User: A phenylalanine on a helix sits at the heart of a nanobody's site on the ribonuclease P protein component from unclassified Candidatus Omnitrophota. What suits this surface?

The target is: MHSHSFSRKESLKKNSSIKAVLDNGICHKSKSINVYILKNPRANINKAAFICKKALHQKKSVLRNRVRRILKEAYRQTKFILPAGYDIVIVGTKITQDTLSKEIEREILNVFKKIAFSDIKK

The starting nanobody is: QWQLVESGGGLVQAGGSLRLSCTASGFTLSNYTSGWYRQTAGNEREWVAFIFKSGITLYADSVKGRFTISRDNAKNTVYLQMNSLKPEDTAVYYCATLIDPERSEWSWGQGTPVTVSS

Backbone model:
């Protein structure tokens, strides 16, 4: 069995892990998203989960999946800014058909650079 | 073979301007995030500016308002326009391209020295 992505697996999968970030993480609210960040002292990589808020686009599974895809792509392009060792949950709260993925990318960057500066970026 | 080649460095007086260029070969630059880093002797490289695949730009606080990063897709080139240069901007400037966003892996140029005299 080839399991060649174990060490590179950056998905926060378990509901208990996601709930821990939502409960104990620092929430950074933005126009279209909320970004929850929790330091994971045992980790040497970052892990992320992407949530479409329950009330957003109710019963419209295609739109809800699009929200998650937009969040995931914006995270992929921006995650290099964030130091290692964080568990992250990104919640889409106000994402419409007109929302561009680069708008979400900008919102994520504003959060991530604050954390990088807080860790005394070298 | 993927390559980044910087040019445009040199000696300039404080208050002056320089434009650095970084031309890519072997890949299409607009498909990737690119940036500029700089390094002084005895110190770690520090980031200066990024231009994301999406076109969003990001600047270090020390250069914001003075430096502008841009991309010319037809020439497969990223630029750093450096205005109002200060002696503390003296460094070797490196172009970098994020070749694997998933692994945060970068390709680097060889560097171009910039000296700002008072």
């Amino acid at each position: 069995m080839h399991s060649h992505s174990f060490s590179r697996k950056e998905s926060l999968k378990k509901n208990s892990s996601i709930k821990a970030v939502l409960d104990n993480g620092i929430c950074h609210k933005s126009k279209s998203i909320n970004v929850y960040i929790l330091k994971n002292p045992r980790a040497n990589i970052n892990k992320a989960a992407f949530i479409c808020k329950k009330a957003l686009h109710q019963k419209k599974s295609v739109l809800r999946n699009r929200v998650r895809r937009i969040l995931k792509e914006a995270y992929r392009q921006t995650k290099f800014i964030l130091p290692a060792g964080y568990d992250i949950v990104i919640v889409g709260t106000k994402i419409t058909q007109d929302t561009l993925s680069k708008e979400i990318e900008r919102e994520i960057l504003n959060v991530f650079k604050k954390i990088a500066f807080s860790d005394i970026k070298k | 073979q993927w390559q980044l080649v910087e040019s445009g460095g040199g000696l300039v007086q404080a208050g002056g301007s320089l434009r650095l260029s970084c031309t890519a070969s072997g890949f299409t630059l607009s498909n990737y995030t690119s940036g500029w880093y700089r390094q002084t002797a005895g110190n770690e490289r520090e980031w200066v500016a990024f231009i994301f695949k999406s076109g969003i730009t990001l600047y270090a606080d020390s250069v914001k308002g003075r430096f502008t990063i841009s991309r010319d897709n037809a020439k497969n080139t990223v630029y750093l326009q450096m205005n109002s240069l200060k002696p503390e901007d003296t460094a070797v400037y490196y172009c970098a391209t994020l070749i694997d966003p998933e692994r945060s892996e970068w390709s680097w140029g060889q560097g171009t020295p910039v000296t700002v005299s008072s």

Expert: That residue is target Phe80, surrounded by binder Thr33 in CDR1, Phe50 and Phe52 in CDR2, and Leu98 and Trp106 in CDR3. Numbering is sequential along each chain, not by an antibody scheme. All structures and binding changes here are computed, with no measurement to confirm them. Each trial is compared with the parent, the best design so far.

User: What does p.Glu102Asp do in CDR3?

Expert: Predicted affinity increases greatly, and this becomes the parent. Glu102 forms a salt bridge with target Lys79 but lies near the like-charged target Glu10. The shorter Asp instead packs and pairs with target Arg76, keeping a backbone hydrogen bond to Lys79. The new partner and reduced repulsion probably both help.

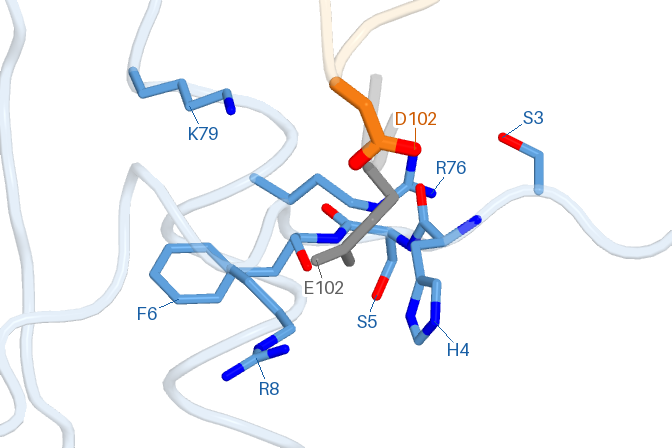
Binder p.Glu102Asp, with the old side chain gray, the new one orange and target residues, including Arg76 and Lys79, blue. Each close-up shows one of several predicted models, with close polar atoms joined by dashes; the discussion ignores those that don't recur across predictions.

User: And p.Thr33Val in CDR1?

Expert: It scores far below the parent. Val still touches target Phe80 but lacks threonine's hydroxyl. Binder Pro101 loses target Gln77, and Asp102 trades its backbone hydrogen bond to target Lys79 for a salt bridge, suggesting that Thr33 helps position CDR3.

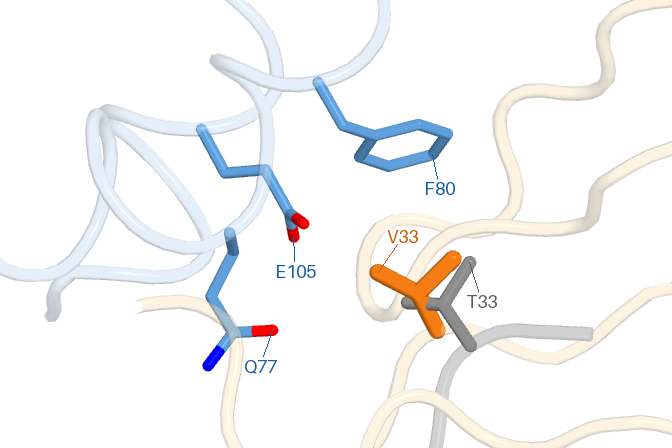
Binder p.Thr33Val with target Gln77, Phe80 and Glu105.

User: How does p.Leu58Glu fare in CDR2?

Expert: The calculation disfavors it. Glu gains a salt bridge with target Lys113 but gives up leucine's contact with target Ile81. The charge pair apparently cannot repay the lost nonpolar packing.

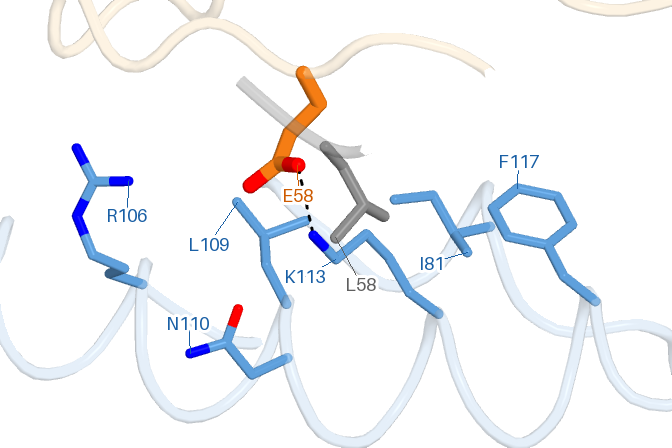
Binder p.Leu58Glu with target Ile81, Leu109 and Lys113.

User: What about nearby p.Ile56Tyr?

Expert: Predicted affinity decreases sharply. Ile lies against target Lys102, Glu105, Arg106 and Leu109. Tyr keeps the latter two and hydrogen-bonds to target Lys113, so its bulky ring may fit poorly beside Lys102 and Glu105.

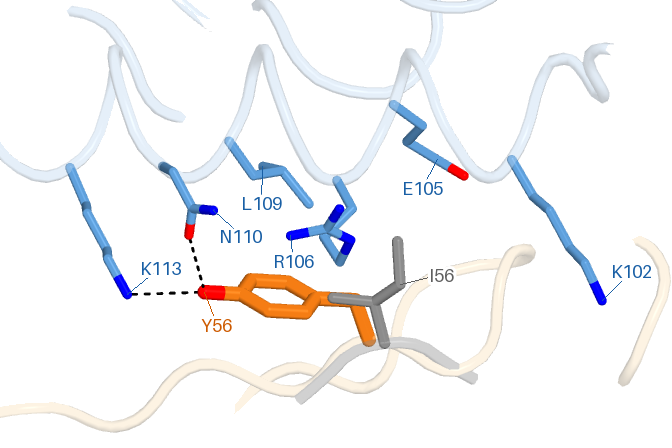
Binder p.Ile56Tyr with target Lys102, Glu105, Arg106 and Lys113.

User: What happens with p.Trp106Phe in CDR3?

Expert: It comes out ahead in the prediction and is carried forward. The smaller ring still meets target Phe80, but the binder shifts. Its framework Trp47 reaches target Ile81, while its Tyr59 and Asp61 engage target Lys113 through a backbone hydrogen bond and a salt bridge, respectively. The gain may come from this reseating.

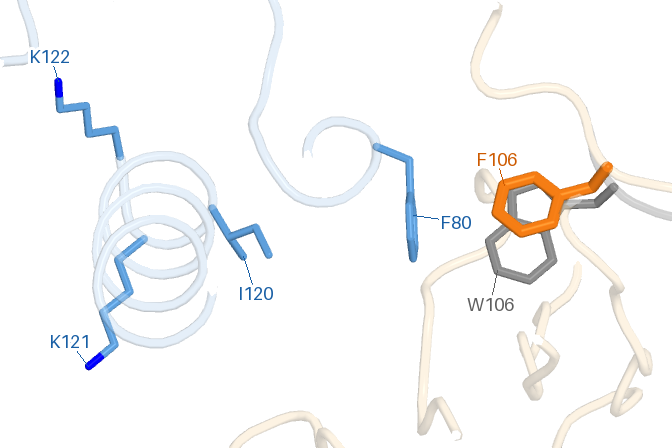
Binder p.Trp106Phe with target Phe80 and Ile120.

User: And p.Ser104Arg in the same loop?

Expert: It is predicted to destabilize the complex severely. Like Ser, Arg touches target Phe80. It adds a salt bridge with target Glu10 but brings positive charge against target Lys79, and the contacts just gained by binder Trp47 and Tyr59 disappear. Repulsion and bulk are plausible causes.

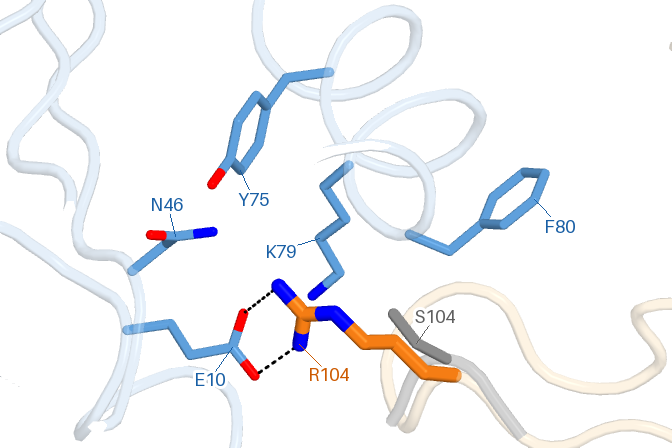
Binder p.Ser104Arg with target Glu10, Lys79 and Phe80.

User: What if CDR2 takes p.Ile56Asn and p.Thr57Glu together?

Expert: The pair scores above the parent, and both mutations are kept. Asn56 retains packing against target Lys102 and Arg106, and its amide adds hydrogen bonds to target Glu105 and the Lys102 backbone. Thr57 has no consistent partner, whereas Glu57 makes a backbone hydrogen bond to target Arg106. Polar groups seem to suit this charged helix, though neither mutation can be credited alone.

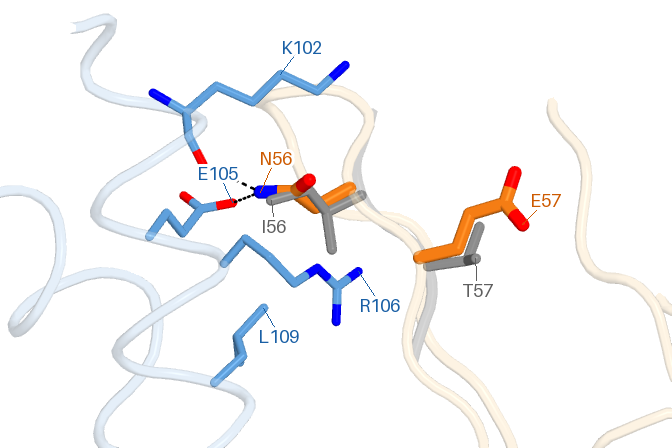
Binder p.Ile56Asn and p.Thr57Glu with target Lys102, Glu105 and Arg106.

User: Back in CDR3, how does p.Asp102Tyr compare?

Expert: It comes out behind in the prediction. Tyr preserves the packing on target Arg76 and the backbone hydrogen bond to target Lys79. Being neutral, it forfeits the Arg76 salt bridge, which likely explains the drop.

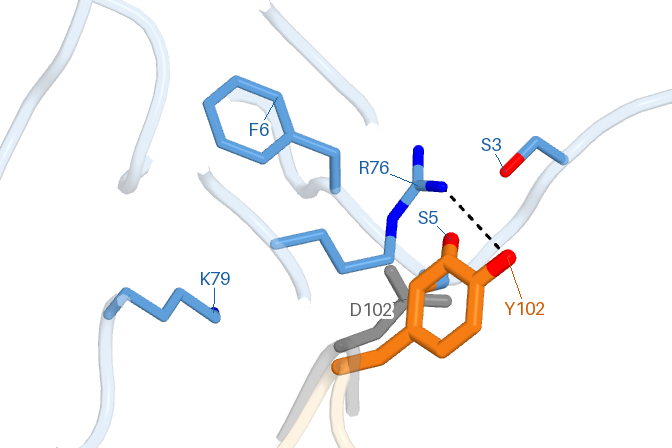
Binder p.Asp102Tyr with target Phe6, Arg76 and Lys79.

User: What about p.Ser54Asn in CDR2 with p.Ser104Thr in CDR3?

Expert: The calculation strongly disfavors them. In the parent, Ser54 touches target Lys102 and hydrogen-bonds to target Glu105, while Ser104 touches target Phe80. Both replacements are larger, but the variant cannot be placed reliably, so contacts cannot show which is responsible.

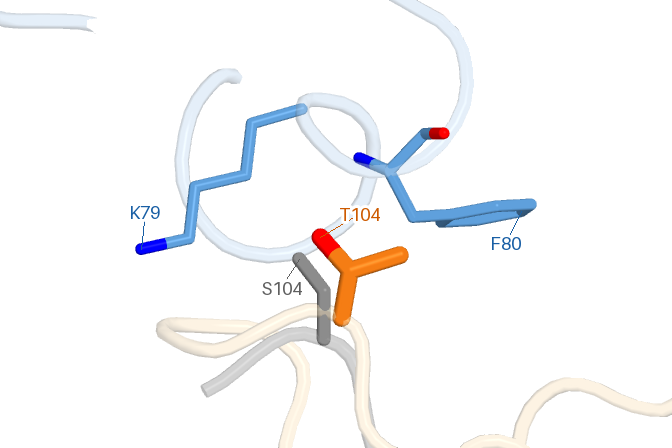
Binder p.Ser104Thr, overlaid on the parent's pose, with target Lys79 and Phe80.

User: And p.Pro101Gln in CDR3?

Expert: Predicted affinity decreases. Pro rests against target Arg76 and Gln77. Gln gains a hydrogen bond to Gln77, but neither it nor binder Asp102 now packs against Arg76. Proline's rigid ring may hold the loop in place.

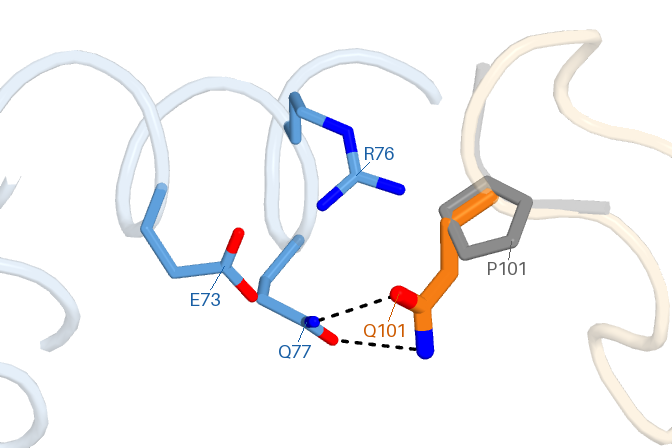
Binder p.Pro101Gln with target Glu73, Arg76 and Gln77.

User: What does p.Leu58Thr do in CDR2?

Expert: It scores below the parent. Leu spans target Ile81, Leu109 and Lys113, whereas the shorter Thr only grazes Ile81 and Lys113. Binder Phe50 loses Ile81 too. As with Glu here, poorer nonpolar packing is the likely cost.

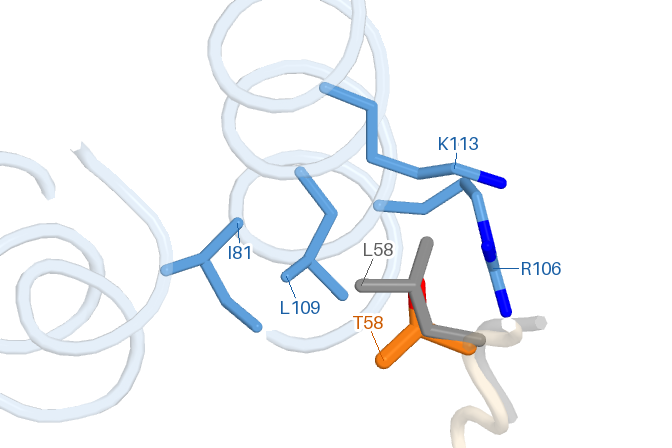
Binder p.Leu58Thr with target Ile81, Leu109 and Lys113.

User: How about p.Phe52Arg in that loop?

Expert: It falls far behind in the prediction. Phe52 nestles among target Thr78, Phe80, Glu105 and Leu109. The variant has no dependable modelled pose, but a flexible, charged side chain is presumably a poor substitute in this largely nonpolar spot.

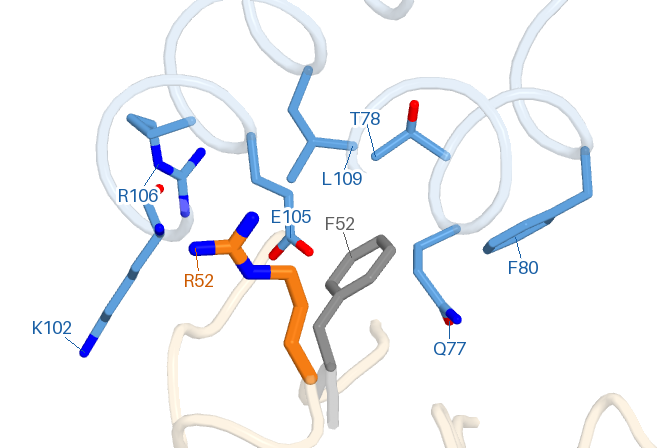
Binder p.Phe52Arg, overlaid on the parent's pose, with target Thr78, Phe80, Glu105 and Leu109.

User: And p.Gly55Glu, also in CDR2?

Expert: Predicted affinity is essentially unchanged, and the parent stays. Gly only brushes target Lys102, and Glu finds no lasting partner, consistent with a position facing solvent.

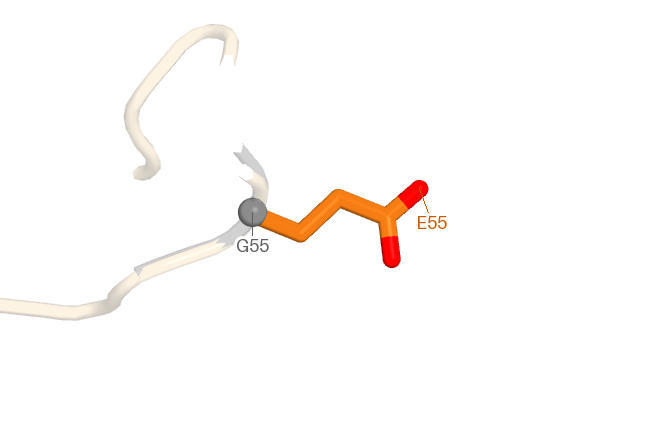
Binder p.Gly55Glu, with no target residue near enough to draw.

User: What comes of p.Pro101Lys with p.Ser104Asp in CDR3?

Expert: Together they are predicted to destabilize the complex. Both keep their predecessors' packing partners and add salt bridges, Lys101 with target Glu73 and Asp104 with target Lys79. However, Lys101 sits near the positive target Arg76, which binder Asp102 stops packing against. Repulsion or lost rigidity may outweigh the bridges, but the trial does not separate the mutations.

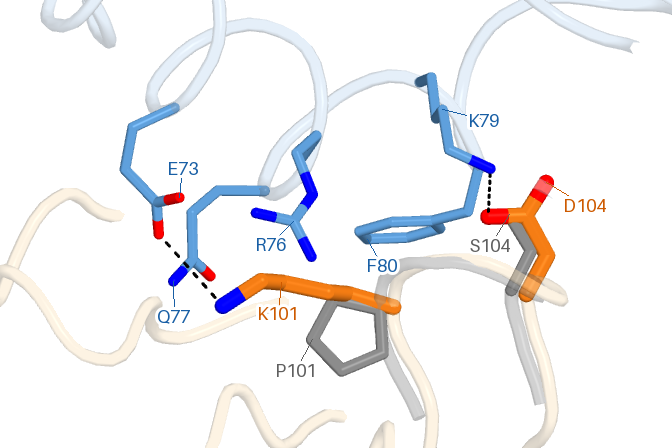
Binder p.Pro101Lys and p.Ser104Asp with target Glu73, Arg76, Lys79 and Phe80.

User: And p.Glu57Gln with p.Leu58Arg in CDR2?

Expert: They score far below the parent. With no trustworthy pose, the fate of Glu57's backbone bond to target Arg106 and of Leu58's packing is unknown. Arg58 would put positive charge near target Lys113, a possible penalty, though Gln57 could contribute too.

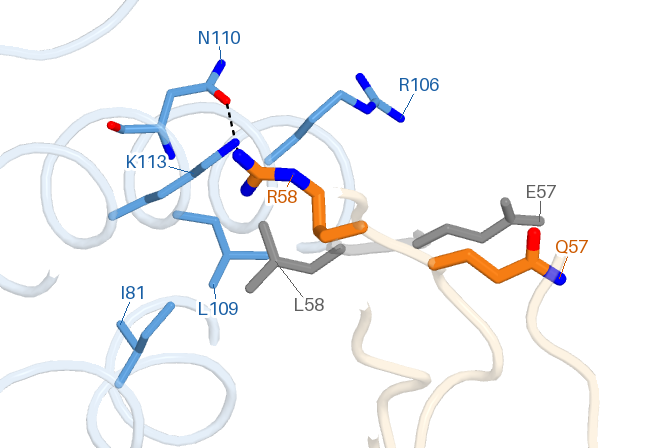
Binder p.Glu57Gln and p.Leu58Arg with target Ile81, Arg106 and Lys113.

User: What about p.Asn56Ala in CDR2 with p.Asp102Tyr in CDR3?

Expert: Predicted affinity decreases steeply. The binder's placement is uncertain, but Ala lacks the amide that bonds to target Lys102 and Glu105, and Tyr lacks the charge that pairs with target Arg76. Since p.Asp102Tyr alone costs less, losing Asn56 probably adds to the damage.

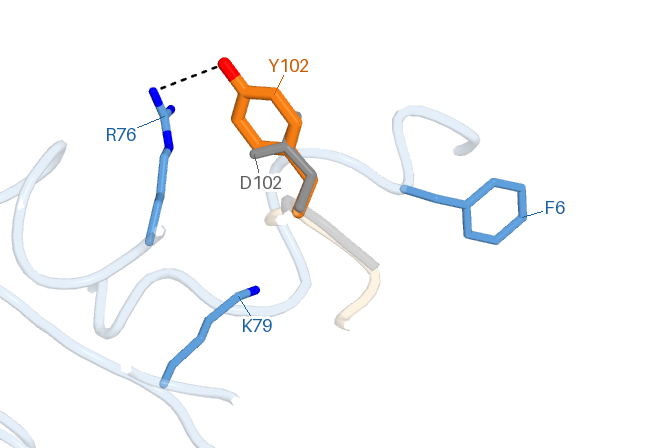
Binder p.Asp102Tyr with target Phe6, Arg76 and Lys79.

User: How does p.Leu98Ile fare in CDR3?

Expert: It is disfavored by the calculation. Both isomers touch target Phe80, but with Ile, binder Ser104 loses its contact with that ring. Branching nearer the backbone may disturb the loop's fit.

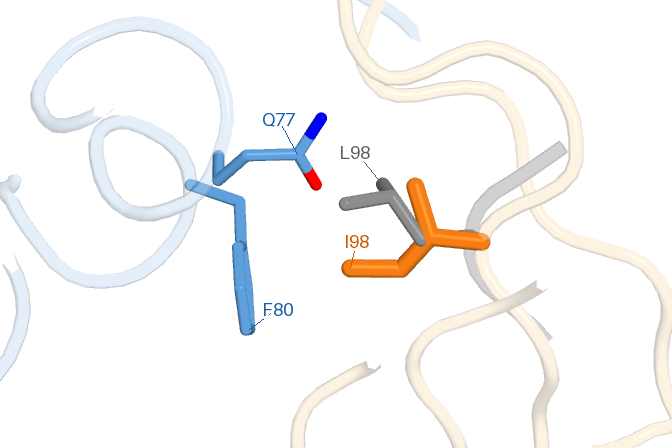
Binder p.Leu98Ile with target Gln77 and Phe80.

User: Which design is best overall?

Expert: The one carrying p.Ile56Asn, p.Thr57Glu, p.Glu102Asp and p.Trp106Phe, which comes out far ahead of the start in the prediction and has a confidently modelled interface.

Its sequence is: QWQLVESGGGLVQAGGSLRLSCTASGFTLSNYTSGWYRQTAGNEREWVAFIFKSGNELYADSVKGRFTISRDNAKNTVYLQMNSLKPEDTAVYYCATLIDPDRSEFSWGQGTPVTVSS

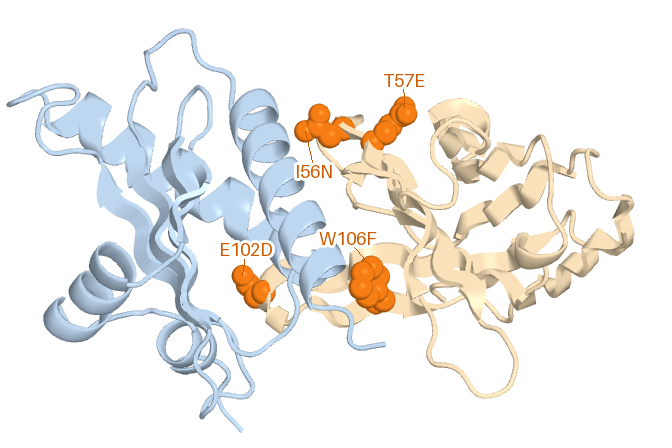
The whole complex, with the target pale blue, the binder pale orange and side chains that differ from the start as orange spheres.

User: So what does this target want from a binder?

Expert: The predictions favor a closely fitted, mostly nonpolar core. Binder Thr33, Phe50, Phe52, Leu98, Ser104 and Phe106 enclose target Phe80, with Phe preferred over Trp at 106, while binder Leu58 covers target Ile81 and Leu109.

Around that core, they favor well-placed polar groups: a short acid at binder 102 for target Arg76, proline beside it at 101, and compact hydrogen-bonding residues at 54 and 56 for target Glu105. The gain with Asn56 is seen only alongside Glu57. Binder position 55 tolerates Glu without benefit.

The predictions argue against charge at binder 52 or 58, a bulky ring at 56 and Arg at 104. Even conservative swaps at 33 and 98 are disfavored, and an added salt bridge or hydrogen bond is no assurance of a predicted gain when existing packing is lost.